Changing a minibinder against an Enterococcus Knr4/Smi1-like protein

The starting design is a helical minibinder of 91 residues: MSEEMKKLIEEIKRLIEERKKVEDDSEEAKKISKEIVELLKELAALYLKSDEDFSELVQLMMEANQLFKDEEIADELKDLHYDFTRAKKRQ

Its target is a Knr4/Smi1-like domain-containing protein from Enterococcus: MSSKIIWNFSKGTLTGQEISYAENTLGIKYPQDYIEVVSKYNGGFPEPDTFVINSREEMINNLINLKADINYNIFQIVEAVSDRLVSGIIPFGRDAGGNLICFDYRSSQNPTIVFWDHEIAGGGDLEEAITPICETFTDFLNMLHEASEE

Predicted complex (target, then binder):
């Protein structure tokens, strides 16, 4: 667990069965560092929540919840954007505007972290919608900081 | 959930559907979008006074933001979401 993150508004814990169900349904294996966090803070809102990509501040709202019986879960979100999401890109976080923070499995079973821009994808430029962020979920959490405006 | 909150949620949903039916570049689209933001501000204020699960508010903000083409209106909504989340975290 990242020592600097406070997780707010968690939807509770996840069992190994719930994680395995999501993995099997999505056809992926989640990285262990993500499992450590999401299993304790399913659907949690990190504090701080801001990161920089392409010289712009972005925010993560929350981890996408993995329980099928809780609304706005990973299955519903993937289905909702499936026509605009490149294969091998699996969301784990969302922002206020409908953008997604994702695991990128296209080159490795050990995914990197990428940003998915809903406006670019909605315009039909599916590959362009994806921007690299960092190498691991832990690296992503370590990027999070307070917004620069006071 | 209070009756006031339910009425706001219903009206915002109606306006979102109405917004989808008009041309993105029209003055009517801009008018509807501004109305949605104002009602979201009212709803957010009610959620700040409440211990209610605010997942519905977040979803409505996301749906509205996907429709907005006016940069100023979209920025106003992103600011609202940011301010709401920070205020909730401090509770």

The binder rests on the target through its third and fourth helices and the loop before the third. That loop reaches the target's Phe9, Lys11 and Phe45. Helix 3 runs past the target's Tyr72, Arg94, Ala96, Gly97 and His118, while helix 4 meets its Phe9, Asp49, Met59 and Asn61.

All structures and binding outcomes here come from prediction, not measurement. Every change is made in the binder, and each mutant is built from and compared with the reference, the best design up to that point.

1. Q: The binder's loop residue Phe54 packs against the target's Phe9 and Phe45. Is F54N likely to hurt the interaction? A: Yes, it is predicted to, and the mutant has no reliable placement on the target. A small polar amide is probably a poor partner for these aromatic rings.

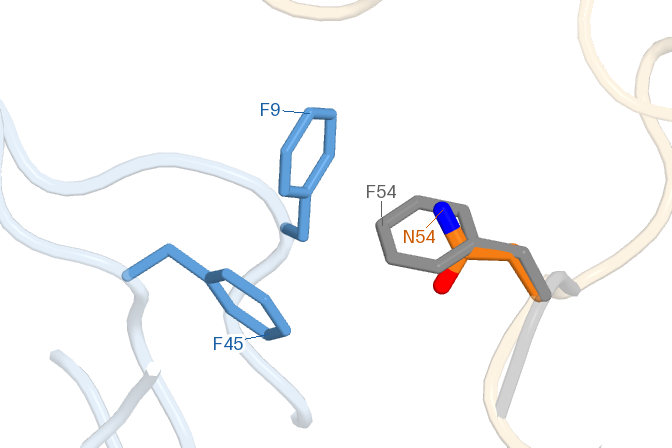
F54N laid onto the reference pose near the target's Phe9 and Phe45, with the old side chain gray, the new one orange and target residues blue. Only one of the repeated predictions is pictured each time, with dashes for its possible hydrogen bonds; only those that persist from model to model count as bonds in the text.

2. Q: Is the interaction likely to be reinforced by F54L, at the same site beside the target's Phe9 and Phe45? A: No, it is predicted to be undermined, again with an uncertain binding position. Leucine is nonpolar but has no flat ring, so hydrophobicity alone seems insufficient here.

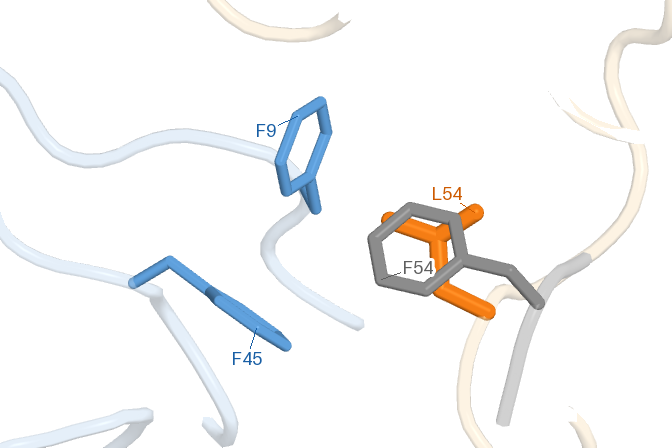
F54L with the target's Phe9 and Phe45.

3. Q: Ser55, in binder helix 3, hydrogen-bonds to the target's Lys11 and touches its Tyr72. Is S55D expected to keep, gain or lose binding? A: It is predicted to gain, and becomes the reference. Asp55 keeps the Tyr72 contact and forms a salt bridge with Lys11, so the added charge pairing is the likely benefit. The binder's Tyr82 also gains backbone hydrogen bonds to the target's Met59 and Ala96.

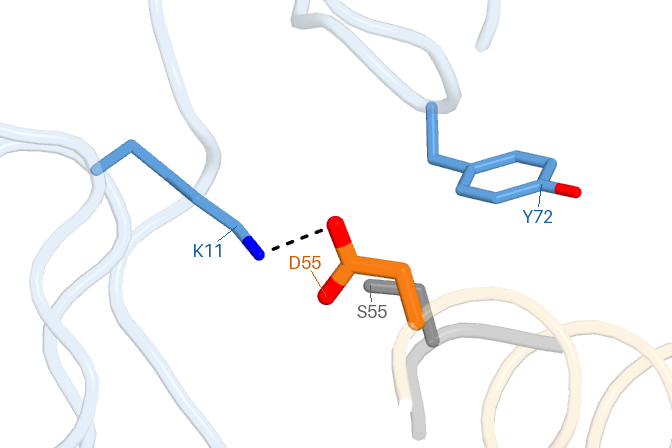
S55D with the target's Lys11 and Tyr72.

4. Q: The binder's loop residue Asp53 also forms a salt bridge with the target's Lys11. Would D53L hurt the interaction? A: Yes, the prediction is weaker binding. Leu53 finds no lasting partner, and the binder's Tyr82 loses its new hydrogen bonds, although its Arg86 gains one to the target's Thr50. Lys11 appears to favor having both aspartates nearby.

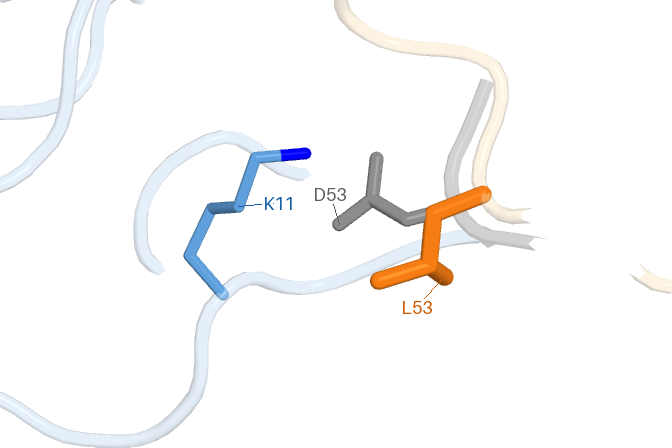
D53L with the target's Lys11.

5. Q: The binder's Phe54 lies against the target's Phe9 and Phe45, Gln59 meets its Tyr72 and Arg94, and Thr85 in helix 4 touches its Phe45. Would F54W/Q59I/T85W reinforce the interaction? A: No, it is predicted to be greatly undermined, with no dependable binding arrangement. The tryptophans may crowd Phe45, and isoleucine cannot supply glutamine's hydrogen bond to Arg94, but these effects cannot be separated.

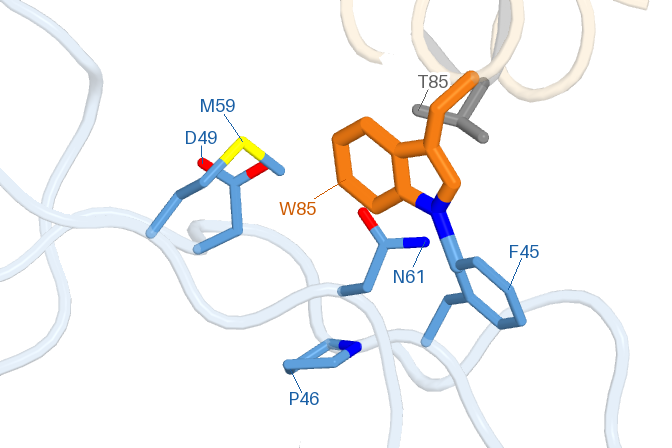
T85W with the target's Phe45, Pro46, Asp49, Met59 and Asn61.

6. Q: Met62, in binder helix 3, rests on the target's Asn61, Arg94 and Ala96. Should M62H keep, gain or lose binding? A: It is expected to keep about the same binding, and the reference stays. His62 touches the target's Arg94 and Gly98. The binder's Asn65 gains a backbone hydrogen bond to the target's Ala96 while its Tyr82 loses those to Met59 and Ala96, so gains and losses may roughly cancel.

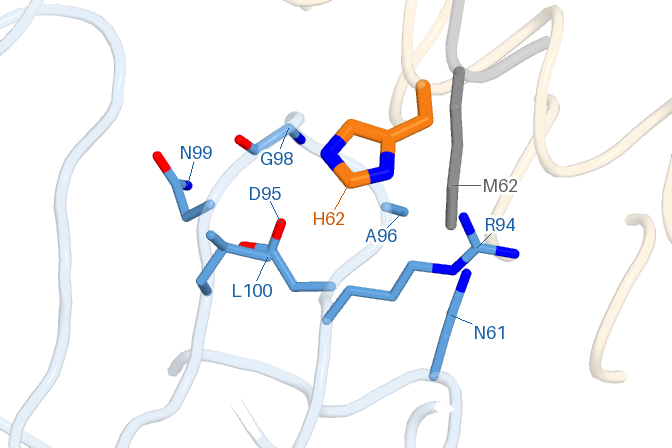
M62H with target residues including Asn61, Arg94, Ala96 and Gly98.

7. Q: Is T85Q likely to do harm where the binder's Thr85 touches the target's Phe45? A: Yes, binding is predicted to weaken. Gln85 keeps that contact and adds a hydrogen bond to the target's Asn61. However, the binder's Tyr82 loses its backbone bonds, and its Arg86 loses a salt bridge to the target's Asp49. The longer polar side chain may disturb the seating of helix 4.

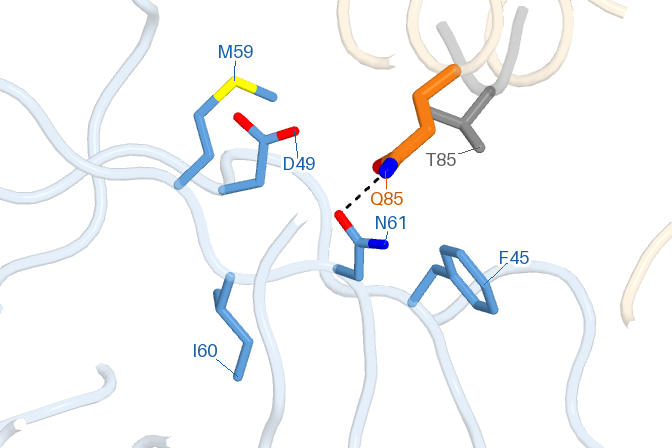
T85Q with target residues including Phe45, Met59 and Asn61.

8. Q: The binder's Phe54 contacts the target's Phe9 and Phe45. In helix 4, His81 hydrogen-bonds to the target's Asn61 and touches its Ala96, and Arg86 pairs with its Asp49. Is F54V/H81W/R86H likely to strengthen the interaction? A: No, it is predicted to be far weaker, and no convincing pose emerges. A lost ring at 54, extra bulk at 81 and a lost charge at 86 could each contribute.

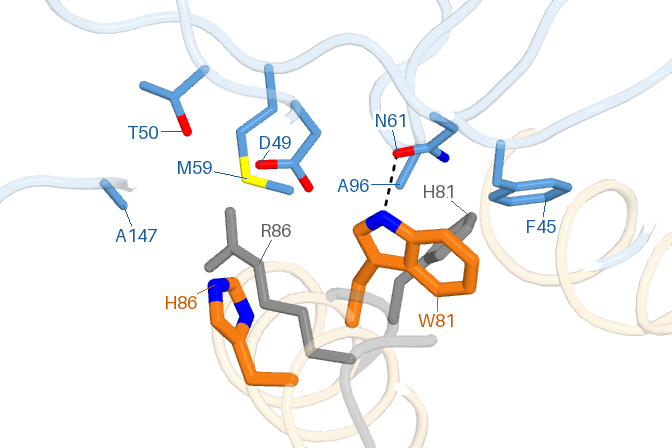
H81W and R86H with target residues including Asp49, Met59, Asn61 and Ala96.

9. Q: Lys89, in binder helix 4, lies along the target's Asn8, Phe9 and Glu47, hydrogen-bonds to its Pro46 backbone and pairs with its Asp49. Does K89Y keep, gain or lose binding? A: It is predicted to lose binding. Tyr89 preserves the packing but neither polar link, and the binder's Tyr82 loses contact with the target's Met59. Lysine's charged tip seems to matter beyond the surface its chain covers.

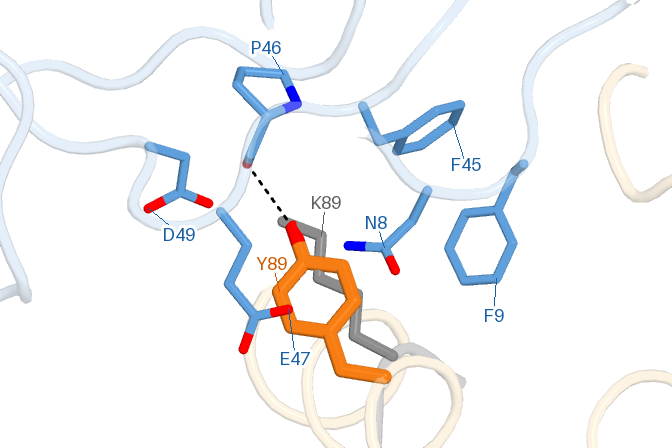
K89Y with target residues including Asn8, Phe9, Pro46, Glu47 and Asp49.

10. Q: The binder's Asp53 pairs with the target's Lys11, Asn65 in helix 3 touches its Gly97, and His81 meets its Asn61 and Ala96. Is D53P/N65A/H81P likely to hurt? A: Yes, severely according to the prediction, which gives no trustworthy placement. Polar side chains disappear at all these sites, and proline may distort helix 4, though no single change can be blamed.

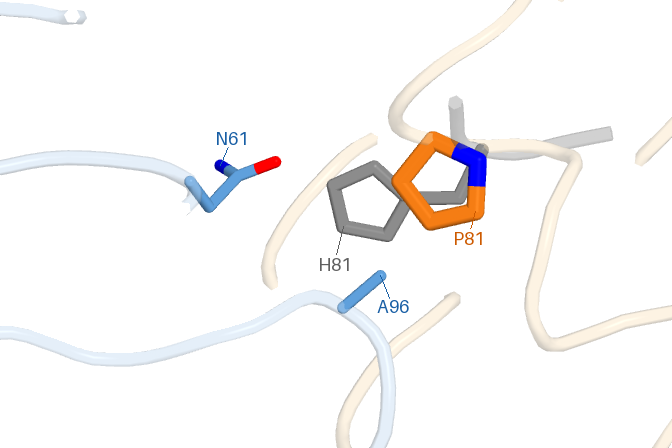
H81P with the target's Asn61 and Ala96.

11. Q: The binder's Asp53 pairs with the target's Lys11, Met62 rests on its Asn61, Arg94 and Ala96, and Lys78 in helix 4 touches its Gly97. Might D53Q/M62N/K78L reinforce the interaction? A: No, a large loss is predicted, leaving the binding position unresolved. Removing the acid beside Lys11 is a plausible contributor, as D53L suggests, but the other changes may also count.

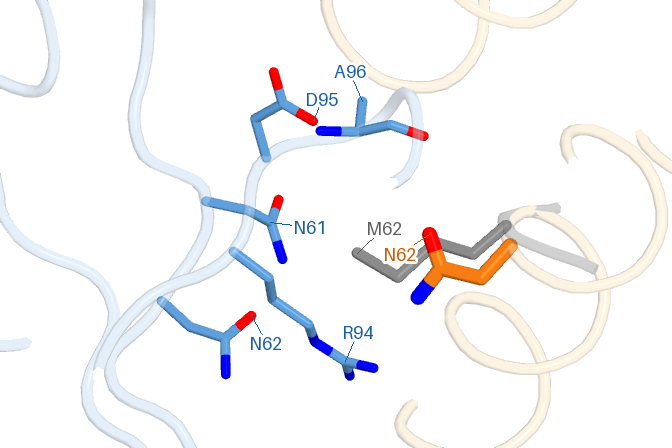
M62N laid onto the reference pose, with target residues including Asn61, Arg94 and Ala96.

12. Q: The binder's Asp55 meets the target's Lys11 and Tyr72, Met62 its Asn61, Arg94 and Ala96, and His81 its Asn61 and Ala96. Is D55S/M62E/H81Y expected to keep, gain or lose binding? A: It is expected to lose a great deal, with no credible pose. Returning to serine gives up the earlier gain, while a new charge at 62 and a larger ring at 81 may add to the cost.

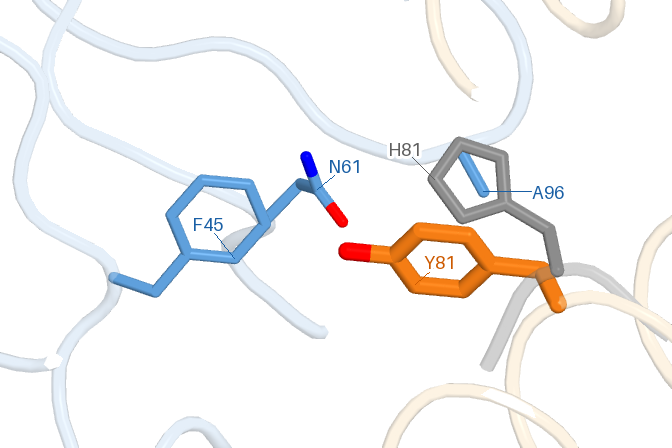
H81Y laid onto the reference pose, with the target's Phe45, Asn61 and Ala96.

13. Q: The binder's Lys13 in helix 1 and Met61 in helix 3 make no consistent target contact, while Asn65 touches the target's Gly97. Would K13R/M61F/N65Q hurt the interaction? A: No, it is predicted to help, and all these changes enter the reference. Arg13 hydrogen-bonds to the target's Tyr72. Gln65 keeps the Gly97 contact and bonds to the target's Ala96 backbone and His118, while Phe61 stays clear of the target. The longer reach of arginine and glutamine may help, but this mutant cannot divide the credit.

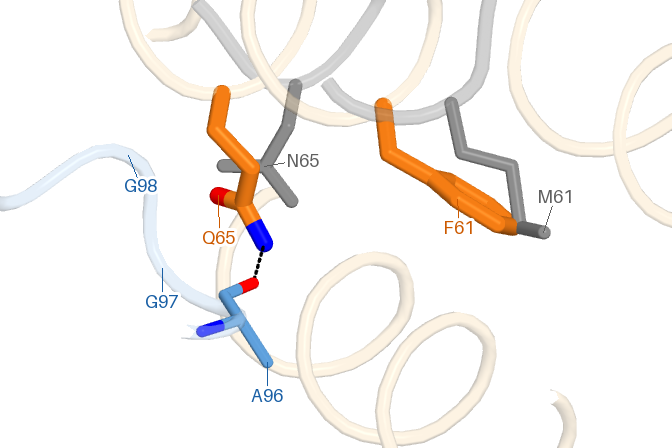
N65Q and M61F with the target's Ala96, Gly97 and Gly98.

14. Q: The binder's Thr85 now touches the target's Phe45 and hydrogen-bonds to its Asn61. Is the interaction reinforced by T85I? A: Yes, it is predicted to be, and this mutant becomes the reference. Ile85 packs against the target's Met59 and Asn61. The binder's Tyr82 regains its bond to the Met59 backbone, and its Gln65 adds one to the target's Gly98 backbone. Considered alongside T85Q, this suggests that compact nonpolar packing on these strand residues is worth more than a hydrogen bond.

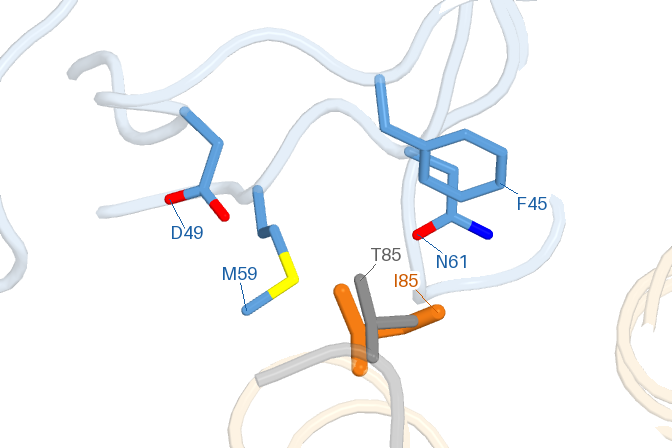
T85I with the target's Phe45, Asp49, Met59 and Asn61.

15. Q: In this reference, the binder's Arg86 lies against the target's Met59. Should R86Q keep, gain or lose binding? A: The prediction is a loss. Gln86 hydrogen-bonds to the target's Asp49 but leaves Met59, and the binder's Tyr82 loses its backbone bond there. Arginine's length probably helps cover Met59, and its charge may suit the acidic surroundings.

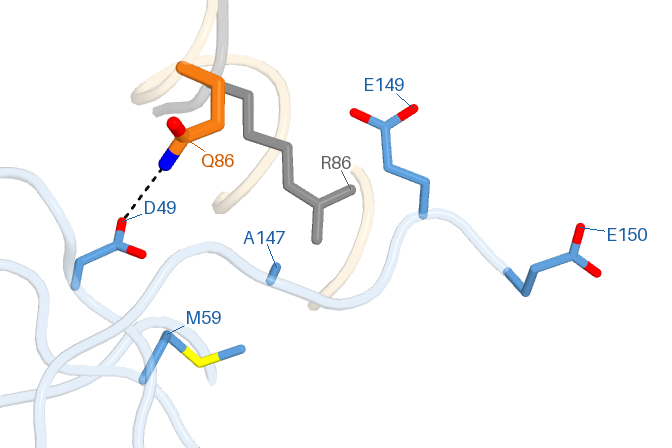
R86Q with target residues including Asp49, Met59, Glu149 and Glu150.

16. Q: The binder's Gln65 hydrogen-bonds to the backbone of the target's Ala96 and Gly98 and packs on its Gly97 and Gly98. Is Q65N likely to hurt? A: Yes, the predicted loss is large. Asn65 bonds and packs only with Gly97, and the binder's Lys78 loses a salt bridge to the target's Glu58. Both side chains end in an amide, so glutamine's extra carbon probably supplies the reach this loop requires. That supports a role for N65Q in mutant 13.

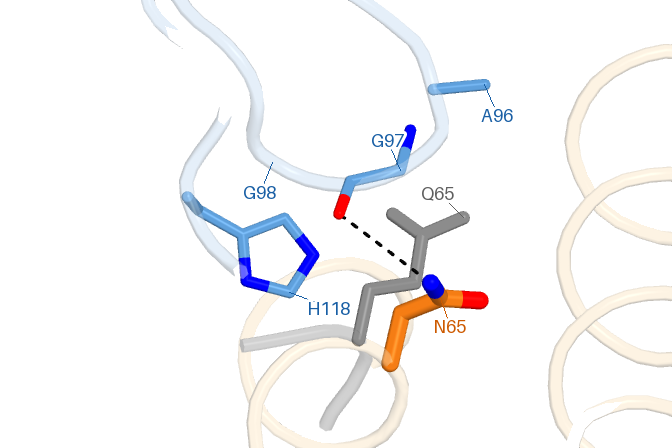
Q65N with the target's Ala96, Gly97, Gly98 and His118.

17. Q: The binder's Phe54 still sits against the target's Phe9 and Phe45. Is F54Y likely to reinforce the interaction? A: No, it is predicted to undermine it greatly. Tyr54 touches both rings, but the binder's Gln65 loses its packing on the target's Gly98, and its Gln66 loses contact with that residue. The local contacts do not explain so large a drop. The added hydroxyl may shift how the binder sits.

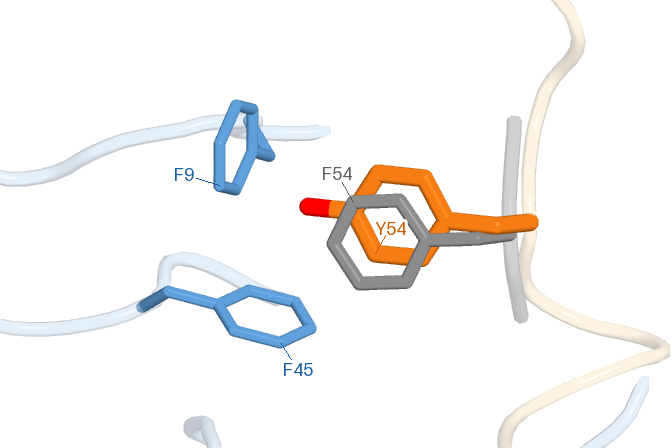
F54Y with the target's Phe9 and Phe45.

The best design overall is mutant 14, which carries K13R/S55D/M61F/N65Q/T85I and is predicted to bind far better than the start, with a confidently modelled interface: MSEEMKKLIEEIRRLIEERKKVEDDSEEAKKISKEIVELLKELAALYLKSDEDFDELVQLFMEAQQLFKDEEIADELKDLHYDFIRAKKRQ

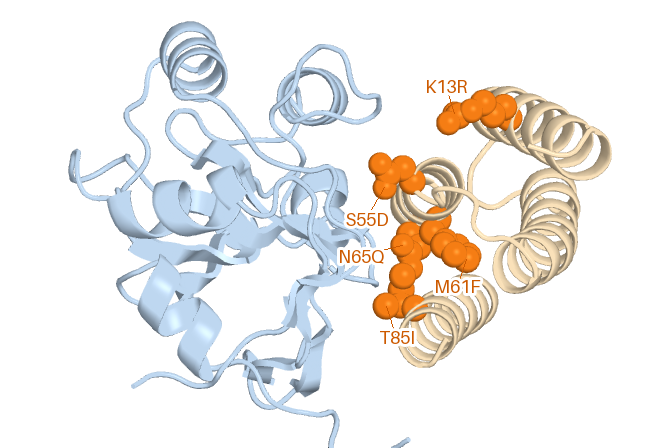
The final complex, with the target pale blue, the binder pale orange and the side chains that differ from the start as orange spheres.

What does this target want from a binder? Around the loop, the predictions favor phenylalanine at binder position 54 against the target's Phe9 and Phe45, flanked by aspartates at 53 and 55 for its Lys11. Along helix 3, they favor glutamine at 65, long enough to bond with the target's Ala96 and Gly98 backbone, while position 62 accepts methionine or histidine. The binder's Arg13, Glu56 and Gln59 gather around the target's Tyr72, though their separate contributions are untested.

On helix 4, the predictions favor a compact nonpolar isoleucine at 85 over the target's Met59 and Asn61, arginine at 86 alongside Met59, and lysine at 89 for the target's Pro46 backbone and Asp49. The binder's His81 and Tyr82 add hydrogen bonds here, although His81 is changed only in combinations and Tyr82 never.

The predictions argue against replacing the binder's Phe54, even with tyrosine, removing the acids beside the target's Lys11, shortening the side chain at 65, placing glutamine at 85, or giving up the long basic side chains at 86 and 89. They favor judging the whole interface, since a new hydrogen bond at one position can come with lost contacts elsewhere.